# Designing a nanobody against a gammaproteobacterial calcium-binding protein

A glutamate on a helix near the target's C terminus sits amid four side chains of the starting binder: two arginines pair with its charge, while an isoleucine and a leucine rest against it. The target is a calcium-binding protein from Gammaproteobacteria, possibly just one domain of it, and the binder is a 117-residue nanobody. All structures and binding effects here are computed, and none is measured.

Target sequence: MSSSKNAEIEERIYNDIVVDCYDELERSTGWHCYLDDRLAFPFEAECCQELTVSPLKMKERVVVTGMADQDYCEATMQVQIKWLDRTLAVPLVQLEASSDDVDEETVEAIGDWHYWVEQGYHF

Starting nanobody: QVQLVESGGGLVQAGGSLRLSCAASGIILRENIMAWYRQDPGKQRALVARIRGPDRTEYDDSVKGRFTISRDNAKNTVHLQMNSLKPEDTAVYYCNALDLYWGIHYWGQGTQVTVSS

In silico complex, binder last:
Amino acid sequence: MSSSKNAEIEERIYNDIVVDCYDELERSTGWHCYLDDRLAFPFEAECCQELTVSPLKMKERVVVTGMADQDYCEATMQVQIKWLDRTLAVPLVQLEASSDDVDEETVEAIGDWHYWVEQGYHF
Amino acid sequence: QVQLVESGGGLVQAGGSLRLSCAASGIILRENIMAWYRQDPGKQRALVARIRGPDRTEYDDSVKGRFTISRDNAKNTVHLQMNSLKPEDTAVYYCNALDLYWGIHYWGQGTQVTVSS
């Protein structure tokens, strides 16, 4: 539980994702760039967390089609989804990849973001 | 204003049980990671248990099988059921909420648990 810090993920975060970032905008930009590069859009995801800011319900499946514009990612990383023939942005923290059909790099990057949020780190 | 108020601490004999409660106001529990931390004398706070979503729980190895975290979203309360208590469980226990959107931690003032041998 105290060992919830993961050395591999910590190294990836501080050597690759937020390296040379000195303020909130730089750190959010670092995360946005990392996720945009690593997530293999489109991919299927499932809601693992209900949030008032989002219409998604637990276990609802969606197709993630891209990162939301960086403007929407200043508080938290958000992704674009196709939902009911509409496109909207939802927080990535409420989604998990389907492990059976989603490539390892995408699963890893989603896990990296969940780790960041679960550690309580800030941009 | 966010408030977390712990209750249920006290003195108990080894092998006994206590149920800690955390009454929350100003936050929506299901939108936070809720946790119990404890602070042993002379040490830093350490995670004991946390809960996210309806059924994602995580426990420190030293308490697995003995402690159970749960939450009642309707009453906006979080609980820690502590069974088979040992003297080494003596600590101040703190309720914590981590806002999943803003990344902000909220803390209660703590409740003392003392387990006598």
């Amino acid at each position: 539980m105290s060992s919830s810090k993961n050395a591999e993920i910590e190294e990836r975060i501080y050597n690759d994702i937020v390296v040379d970032c000195y303020d909130e905008l730089e750190r959010s930009t670092g995360w946005h760039c990392y996720l945009d590069d690593r997530l293999a859009f489109p991919f299927e995801a499932e809601c693992c967390q209900e949030l008032t800011v989002s219409p998604l319900k637990m276990k609802e499946r969606v197709v993630v089609t891209g990162m939301a514009d960086q403007d929407y990612c200043e508080a938290t990383m958000q992704v674009q989804i196709k939902w009911l023939d509409r496109t909207l942005a939802v927080p990535l923290v409420q989604l998990e990849a389907s492990s059976d059909d989603v490539d390892e790099e995408t699963v890893e990057a989603i896990g990296d973001w969940h780790y960041w949020v679960e550690q309580g780190y800030h941009f | 204003q966010v408030q977390l108020v712990e209750s249920g601490g006290g003195l108990v004999q080894a092998g006994g049980s206590l149920r800690l409660s955390c009454a929350a106001s100003g936050i929506i529990l299901r939108e936070n990671i809720m946790a119990w931390y404890r602070q042993d004398p002379g040490k830093q706070r350490a995670l004991v248990a946390r809960i996210r979503g309806p059924d994602r729980t995580e426990y420190d190895d030293s308490v697995k099988g003995r402690f159970t975290i749960s939450r009642d979203n309707a009453k906006n309360t979080v609980h820690l059921q502590m069974n088979s208590l040992k003297p080494e469980d003596t600590a101040v226990y703190y309720c914590n909420a981590l806002d999943l959107y803003w990344g902000i931690h909220y803390w209660g003032q703590g409740t003392q648990v003392t387990v006598s041998s």

Numbering runs sequentially along each chain, without an antibody numbering scheme, making that glutamate target Glu118. Substitutions are always in the binder, whose three binding loops are CDR1, CDR2 and CDR3. Each variant is made from, and compared with, the best design so far.

## 1. p.Arg30Met

This CDR1 substitution is predicted to be tolerated. Arg30 hydrogen-bonds to target Gln49 through its backbone, and methionine does the same, which may explain the indifference. Binder Leu100 also gains contact with target Val117, but the starting design stays.

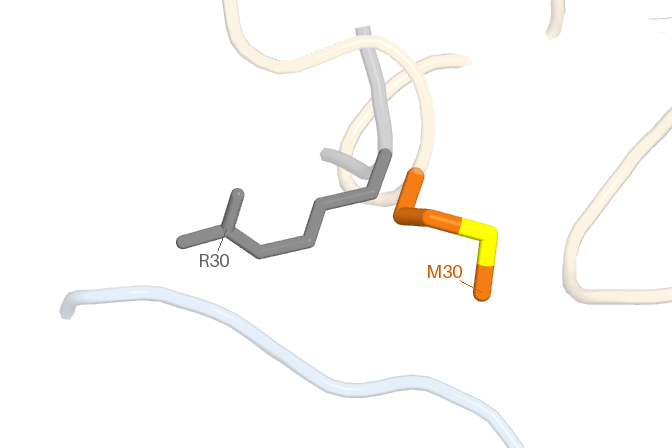
Close-up of p.Arg30Met, with the old side chain gray and the new one orange; target residues, blue in these views, are too distant to appear here. Each close-up shows one of several predicted models, with close polar atoms joined by dashes; the text goes by what most predictions agree on, which may be fewer bonds.

## 2. p.Arg52Gly + p.Pro54Ser

Together, these CDR2 substitutions make the nanobody far less likely to bind, by the model. Arg52 forms a salt bridge with target Glu118 and hydrogen bonds to Gln49, His114 and the Val93 backbone, while binder Pro54 lies against target Met58. The variant has no reliable placement. Removing arginine's polar network is a plausible cause, but the two effects cannot be separated.

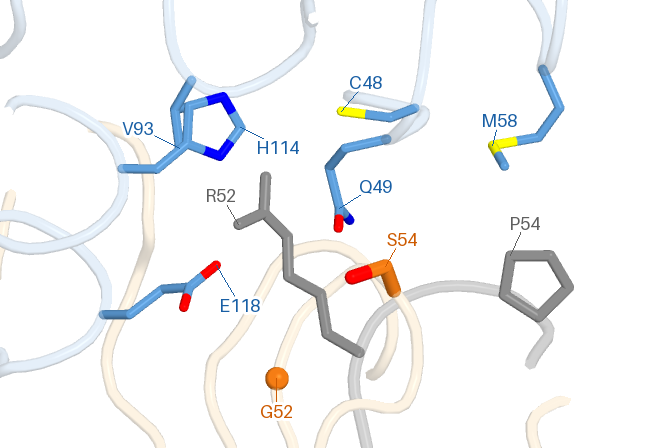
The p.Arg52Gly + p.Pro54Ser sites with target Gln49, Met58, Val93, His114 and Glu118.

## 3. p.Tyr101Asn

Asparagine at this CDR3 position is predicted to be severely damaging. Tyr101 nestles against target Val53, Ala75, Thr76 and Pro91; without it, no convincing complex emerges. A small polar amide probably cannot cover this largely nonpolar patch as the aromatic ring does.

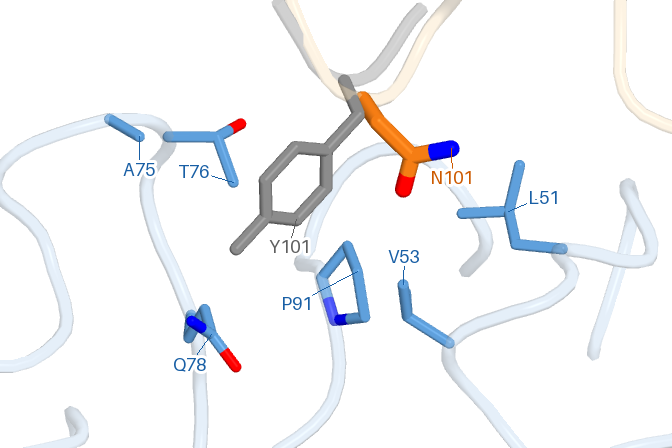
The p.Tyr101Asn site with target Val53, Ala75, Thr76 and Pro91.

## 4. p.Tyr59Ser

The model finds this CDR2 variant about as likely to bind as its parent. Neither tyrosine nor serine makes lasting contact with the target. Binder Arg50 loses its salt bridge to target Glu118 at no evident cost, and the substitution is not kept.

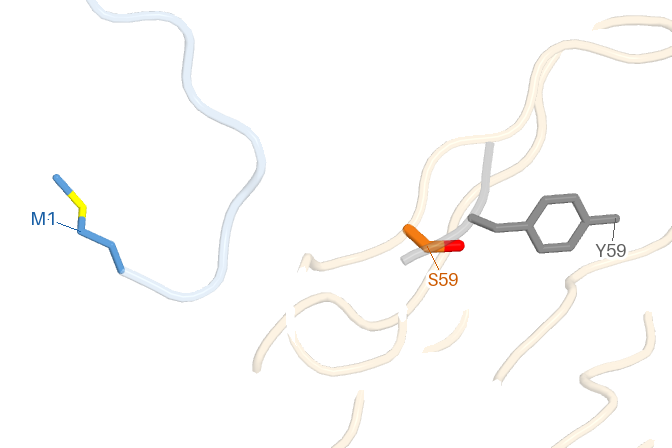
The p.Tyr59Ser site with target Met1.

## 5. p.Ile33Met

Methionine at this CDR1 position is predicted to stabilize the complex greatly. Both side chains lie against target Glu118, but now binder Arg56 adds a salt bridge to that glutamate and binder Leu100 meets target Val117. Unbranched, flexible methionine may let its neighbors settle more closely, although the Val117 contact also appears in variant 1 without benefit. This becomes the best design so far.

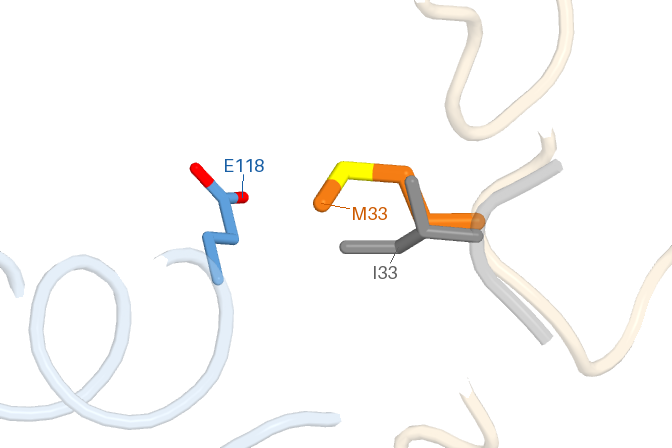
The p.Ile33Met site with target Glu118.

## 6. p.Leu98Lys

A large destabilization of the complex is predicted for this CDR3 substitution. Leu98 rests on target Glu118 and Gly120, whereas lysine finds no consistent partner and the nanobody docks differently. Despite the nearby negative charge, the position seems to call for compact nonpolar packing.

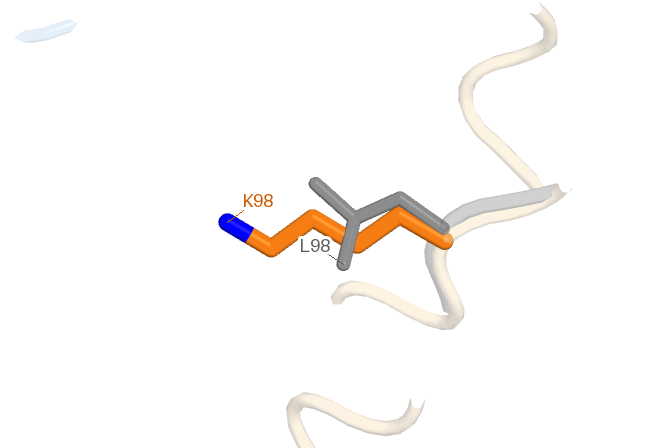
The p.Leu98Lys site, with the old binder overlaid on the new pose and no target residue near enough to draw.

## 7. p.Leu98Arg + p.Leu100Trp

This CDR3 pair is predicted to be highly damaging. The two leucines cover target Glu118 and Gly120, and Gln49 and Val117, respectively; the variant cannot be placed with confidence. Added charge at 98, added bulk at 100, or both could be responsible.

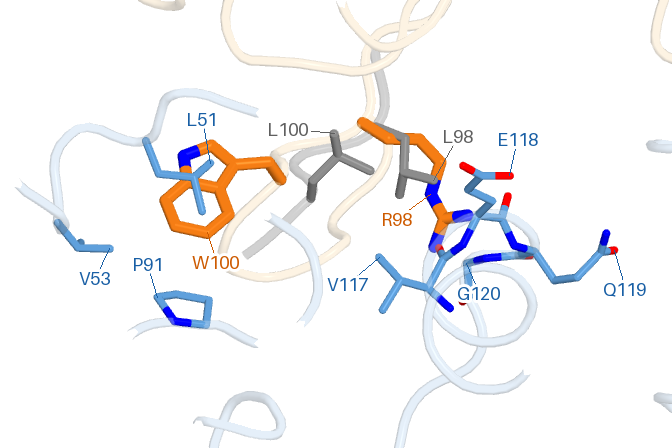
The p.Leu98Arg + p.Leu100Trp variant overlaid on the earlier pose, with target Val117, Glu118 and Gly120.

## 8. p.Arg56Glu

Reversing this CDR2 charge makes binding less likely, by the model. Arg56 forms salt bridges with target Glu96 and Glu118, and the replacement puts a carboxylate near both. Attraction giving way to repulsion is the natural reading.

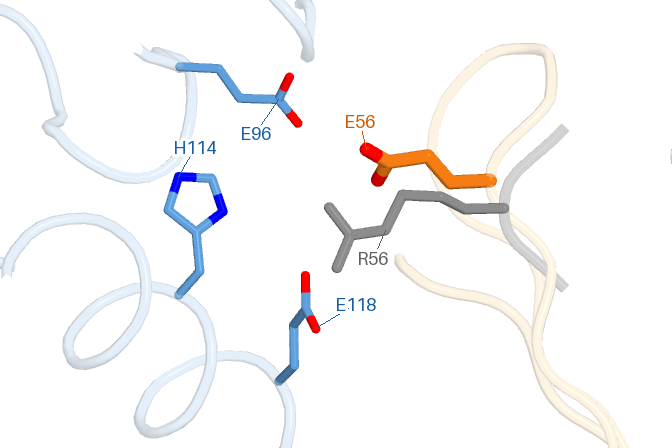
The p.Arg56Glu site with target Glu96, His114 and Glu118.

## 9. p.Glu58Val

Valine here in CDR2 is predicted to be tolerated. Glu58 hydrogen-bonds to target Ser4, while valine makes no regular contact. That bond to the target's N-terminal loop apparently contributes little. With nothing gained, Glu58 stays.

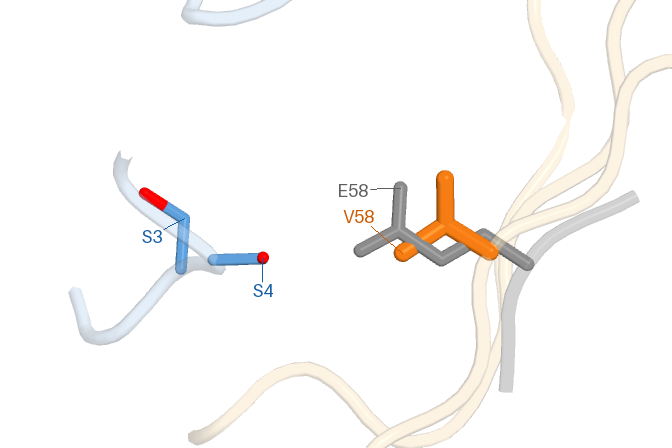
The p.Glu58Val site with target Ser3 and Ser4.

## 10. p.Leu100Tyr

By the model, this CDR3 variant is much less likely to bind. Leu100 fits against target Gln49 and Val117, but tyrosine yields no dependable docking arrangement. The space may be too tight for a rigid ring, which would also fit the result with tryptophan in variant 7.

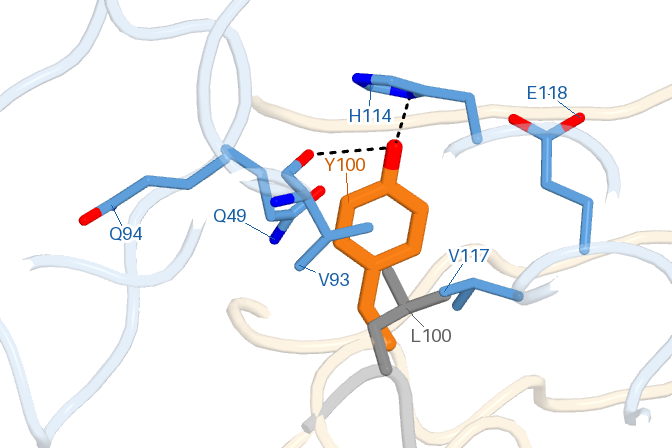
The p.Leu100Tyr site with target Gln49, Val93, His114 and Val117.

## 11. p.Gly103Arg

This CDR3 substitution is predicted to be advantageous. Glycine only grazes target Gly120. Arginine lies along target Val117, Gly120 and Phe123 and hydrogen-bonds to the backbones of Ala75 and Tyr121. Its long stem and branched polar tip appear to join two separate loops of the target. Arg103 is carried forward with Met33.

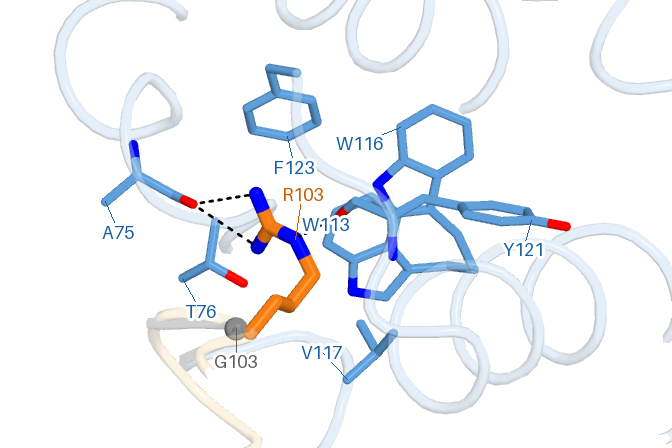
The p.Gly103Arg site with target Ala75, Val117, Tyr121 and Phe123.

## 12. p.Arg103Lys

Lysine at the same position is predicted to destabilize the complex severely. The nanobody shifts, and in place of arginine's contacts, lysine pairs with target Glu44 while approaching the like-charged Arg61. Binder Tyr101 also loses target Ala75. Positive charge alone seems insufficient, perhaps because a single amino group cannot reproduce the hydrogen-bond geometry of arginine's guanidinium.

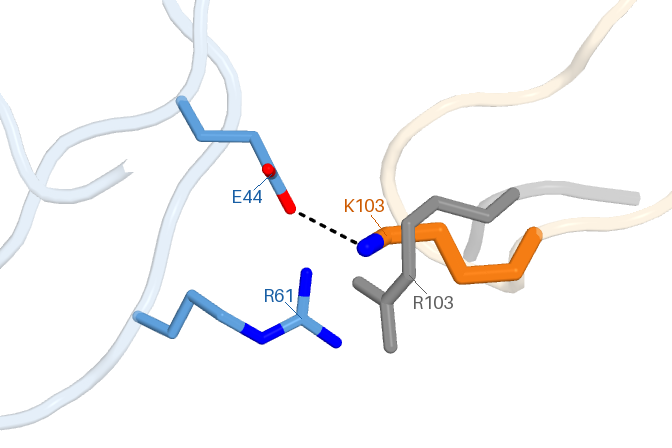
The p.Arg103Lys site with target Glu44 and Arg61, the old binder overlaid on the new pose.

## 13. p.Arg103Asn

Asparagine leaves the nanobody less likely to bind, by the model, though the drop is smaller than with lysine. It retains contact with target Val117, Gly120 and the Tyr121 backbone, and its own backbone bonds to target His122. The links to target Ala75 and Phe123 disappear, suggesting that the shorter side chain does only part of arginine's job.

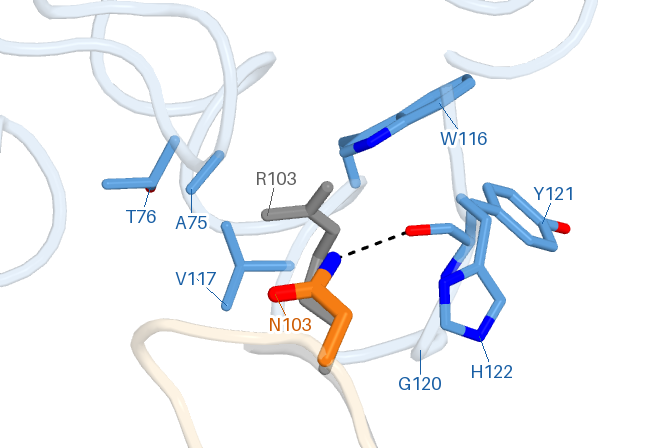
The p.Arg103Asn site with target Ala75, Val117, Gly120, Tyr121 and His122.

## 14. p.Glu31Asp + p.Arg50Lys

The combination is predicted to stabilize the complex. In CDR1, Asp31 preserves glutamate's packing against target Leu51 and Thr52 and its hydrogen bonds to the Thr52 side chain and backbone. In CDR2, Lys50 makes a salt bridge with target Glu118, where Arg50 was bonding to that residue's backbone.

Binder Ile28 and Arg30 also gain contacts with target Thr52, and Arg30 trades its salt bridge to target Glu50 for packing. The shorter aspartate may draw CDR1 closer, and lysine may pair better with the helix, but neither is tested alone. Both join the best design so far.

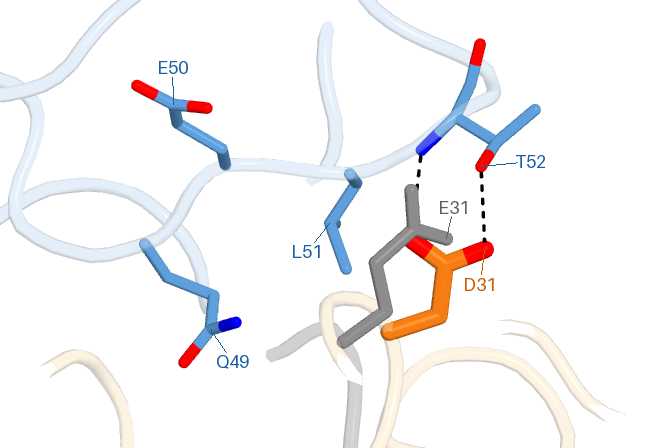
The p.Glu31Asp site with target Gln49, Glu50, Leu51 and Thr52.

## 15. p.Tyr101His

Histidine in this CDR3 position is predicted to be very damaging. It leaves tyrosine's patch of target Val53, Ala75, Thr76 and Pro91 and merely brushes target Asp37. Binder Arg56 loses its salt bridge to target Glu118, and framework Leu47 parts from target Ser3. As with asparagine, a smaller, more polar side chain seems unable to hold this patch.

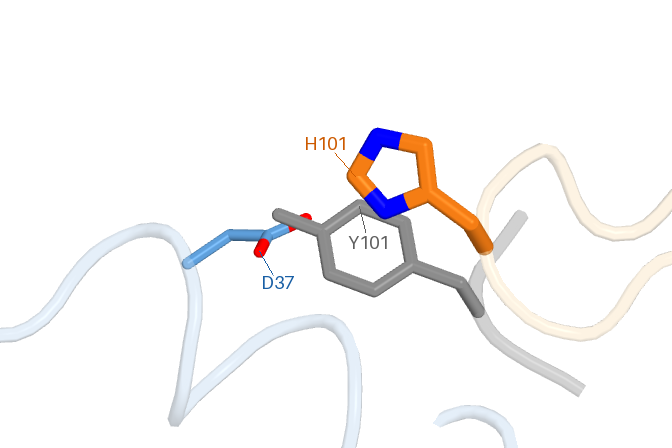
The p.Tyr101His site with target Asp37, the old binder overlaid on the new pose.

## 16. p.Arg52Asn

The model predicts that this CDR2 substitution destabilizes the complex. Arginine engages target Gln49, Val93, His114 and Glu118, whereas asparagine offers only a hydrogen bond to Glu118. This single change supports the inference from variant 2 that arginine's reach and charge matter.

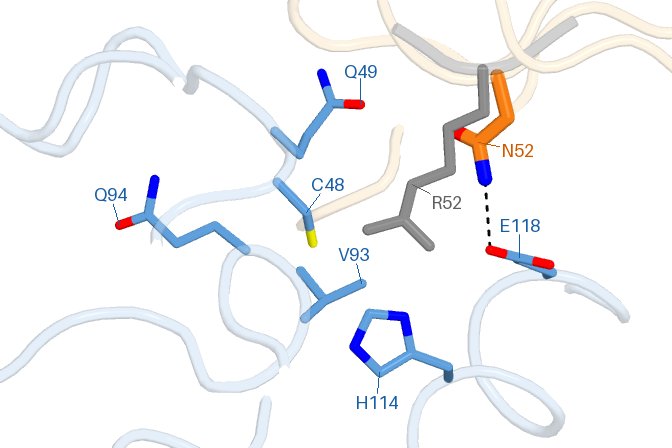
The p.Arg52Asn site with target Gln49, Val93, His114 and Glu118.

## 17. p.Leu98Ala + p.Leu100Phe

With both CDR3 substitutions, binding is far less likely, by the model. The leucines again give up their places against target Glu118, Gly120, Gln49 and Val117, and no trustworthy pose results. Alanine may leave a gap and phenylalanine may crowd its site, but their shares are unresolved.

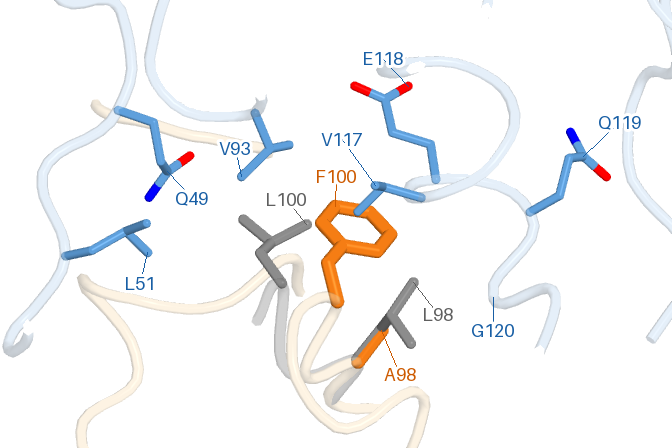
The p.Leu98Ala + p.Leu100Phe variant overlaid on the earlier pose, with target Gln49, Val117, Glu118 and Gly120.

## 18. p.Ile104Thr

This CDR3 substitution is predicted to be neutral. Neither side chain engages the target consistently, and binder Leu47 loses its contact with target Ser3 without apparent penalty. Ile104 is retained.

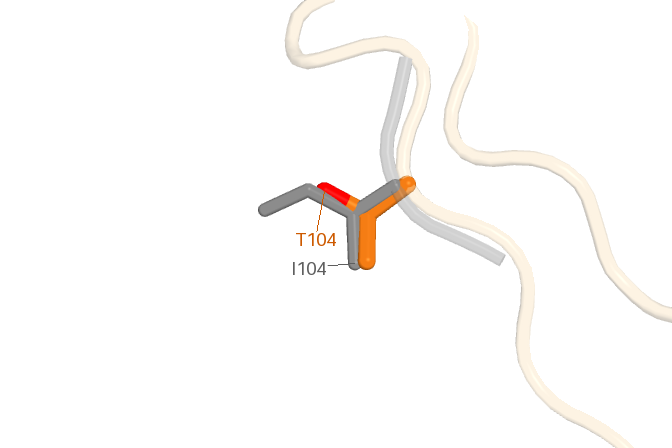
The p.Ile104Thr site, with no target residue near enough to draw.

## The resulting design

The best design overall is variant 14, carrying p.Glu31Asp + p.Ile33Met + p.Arg50Lys + p.Gly103Arg. By the model, it is far more likely to bind than the starting nanobody, and its interface is predicted with confidence.

Final nanobody: QVQLVESGGGLVQAGGSLRLSCAASGIILRDNMMAWYRQDPGKQRALVAKIRGPDRTEYDDSVKGRFTISRDNAKNTVHLQMNSLKPEDTAVYYCNALDLYWRIHYWGQGTQVTVSS

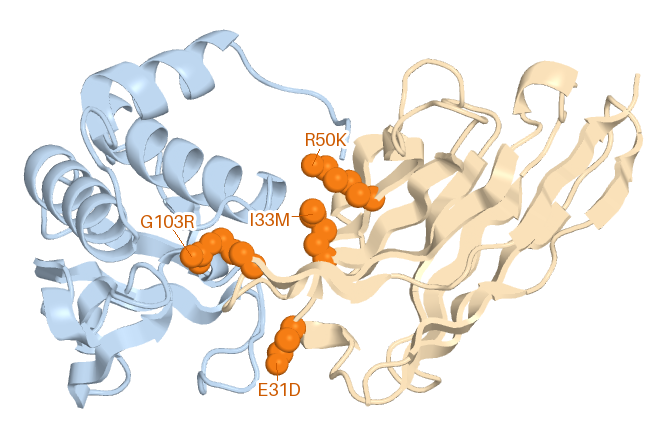
The whole final complex, with the target pale blue, the binder pale orange and side chains that differ from the start as orange spheres.

## What this target wants from a binder

The predictions favor surrounding target Glu118 with both positive charge and nonpolar packing. Binder Arg52 and Arg56 supply charge while also reaching target Gln49, Val93, His114 and Glu96, and Met33 and Leu98 supply the packing. Lys50 adds another salt bridge and Asp31 holds target Thr52, though their benefit is seen only as a pair.

In CDR3, the predictions favor a medium-sized aliphatic side chain, leucine, at 98 and 100, a large tyrosine ring at 101 for the patch around target Val53 and Pro91, and arginine specifically at 103 for the backbones of target Ala75 and Tyr121. Binder positions 30, 58, 59 and 104 accept the substitutions tried with little predicted effect.

The changes to avoid, by the model, are shortening Arg52, placing an acid at 56, a positive charge at 98 or an aromatic ring at 100, and putting smaller polar residues at 101. Even lysine is predicted to be a poor stand-in for Arg103, so shape appears to matter here as well as charge.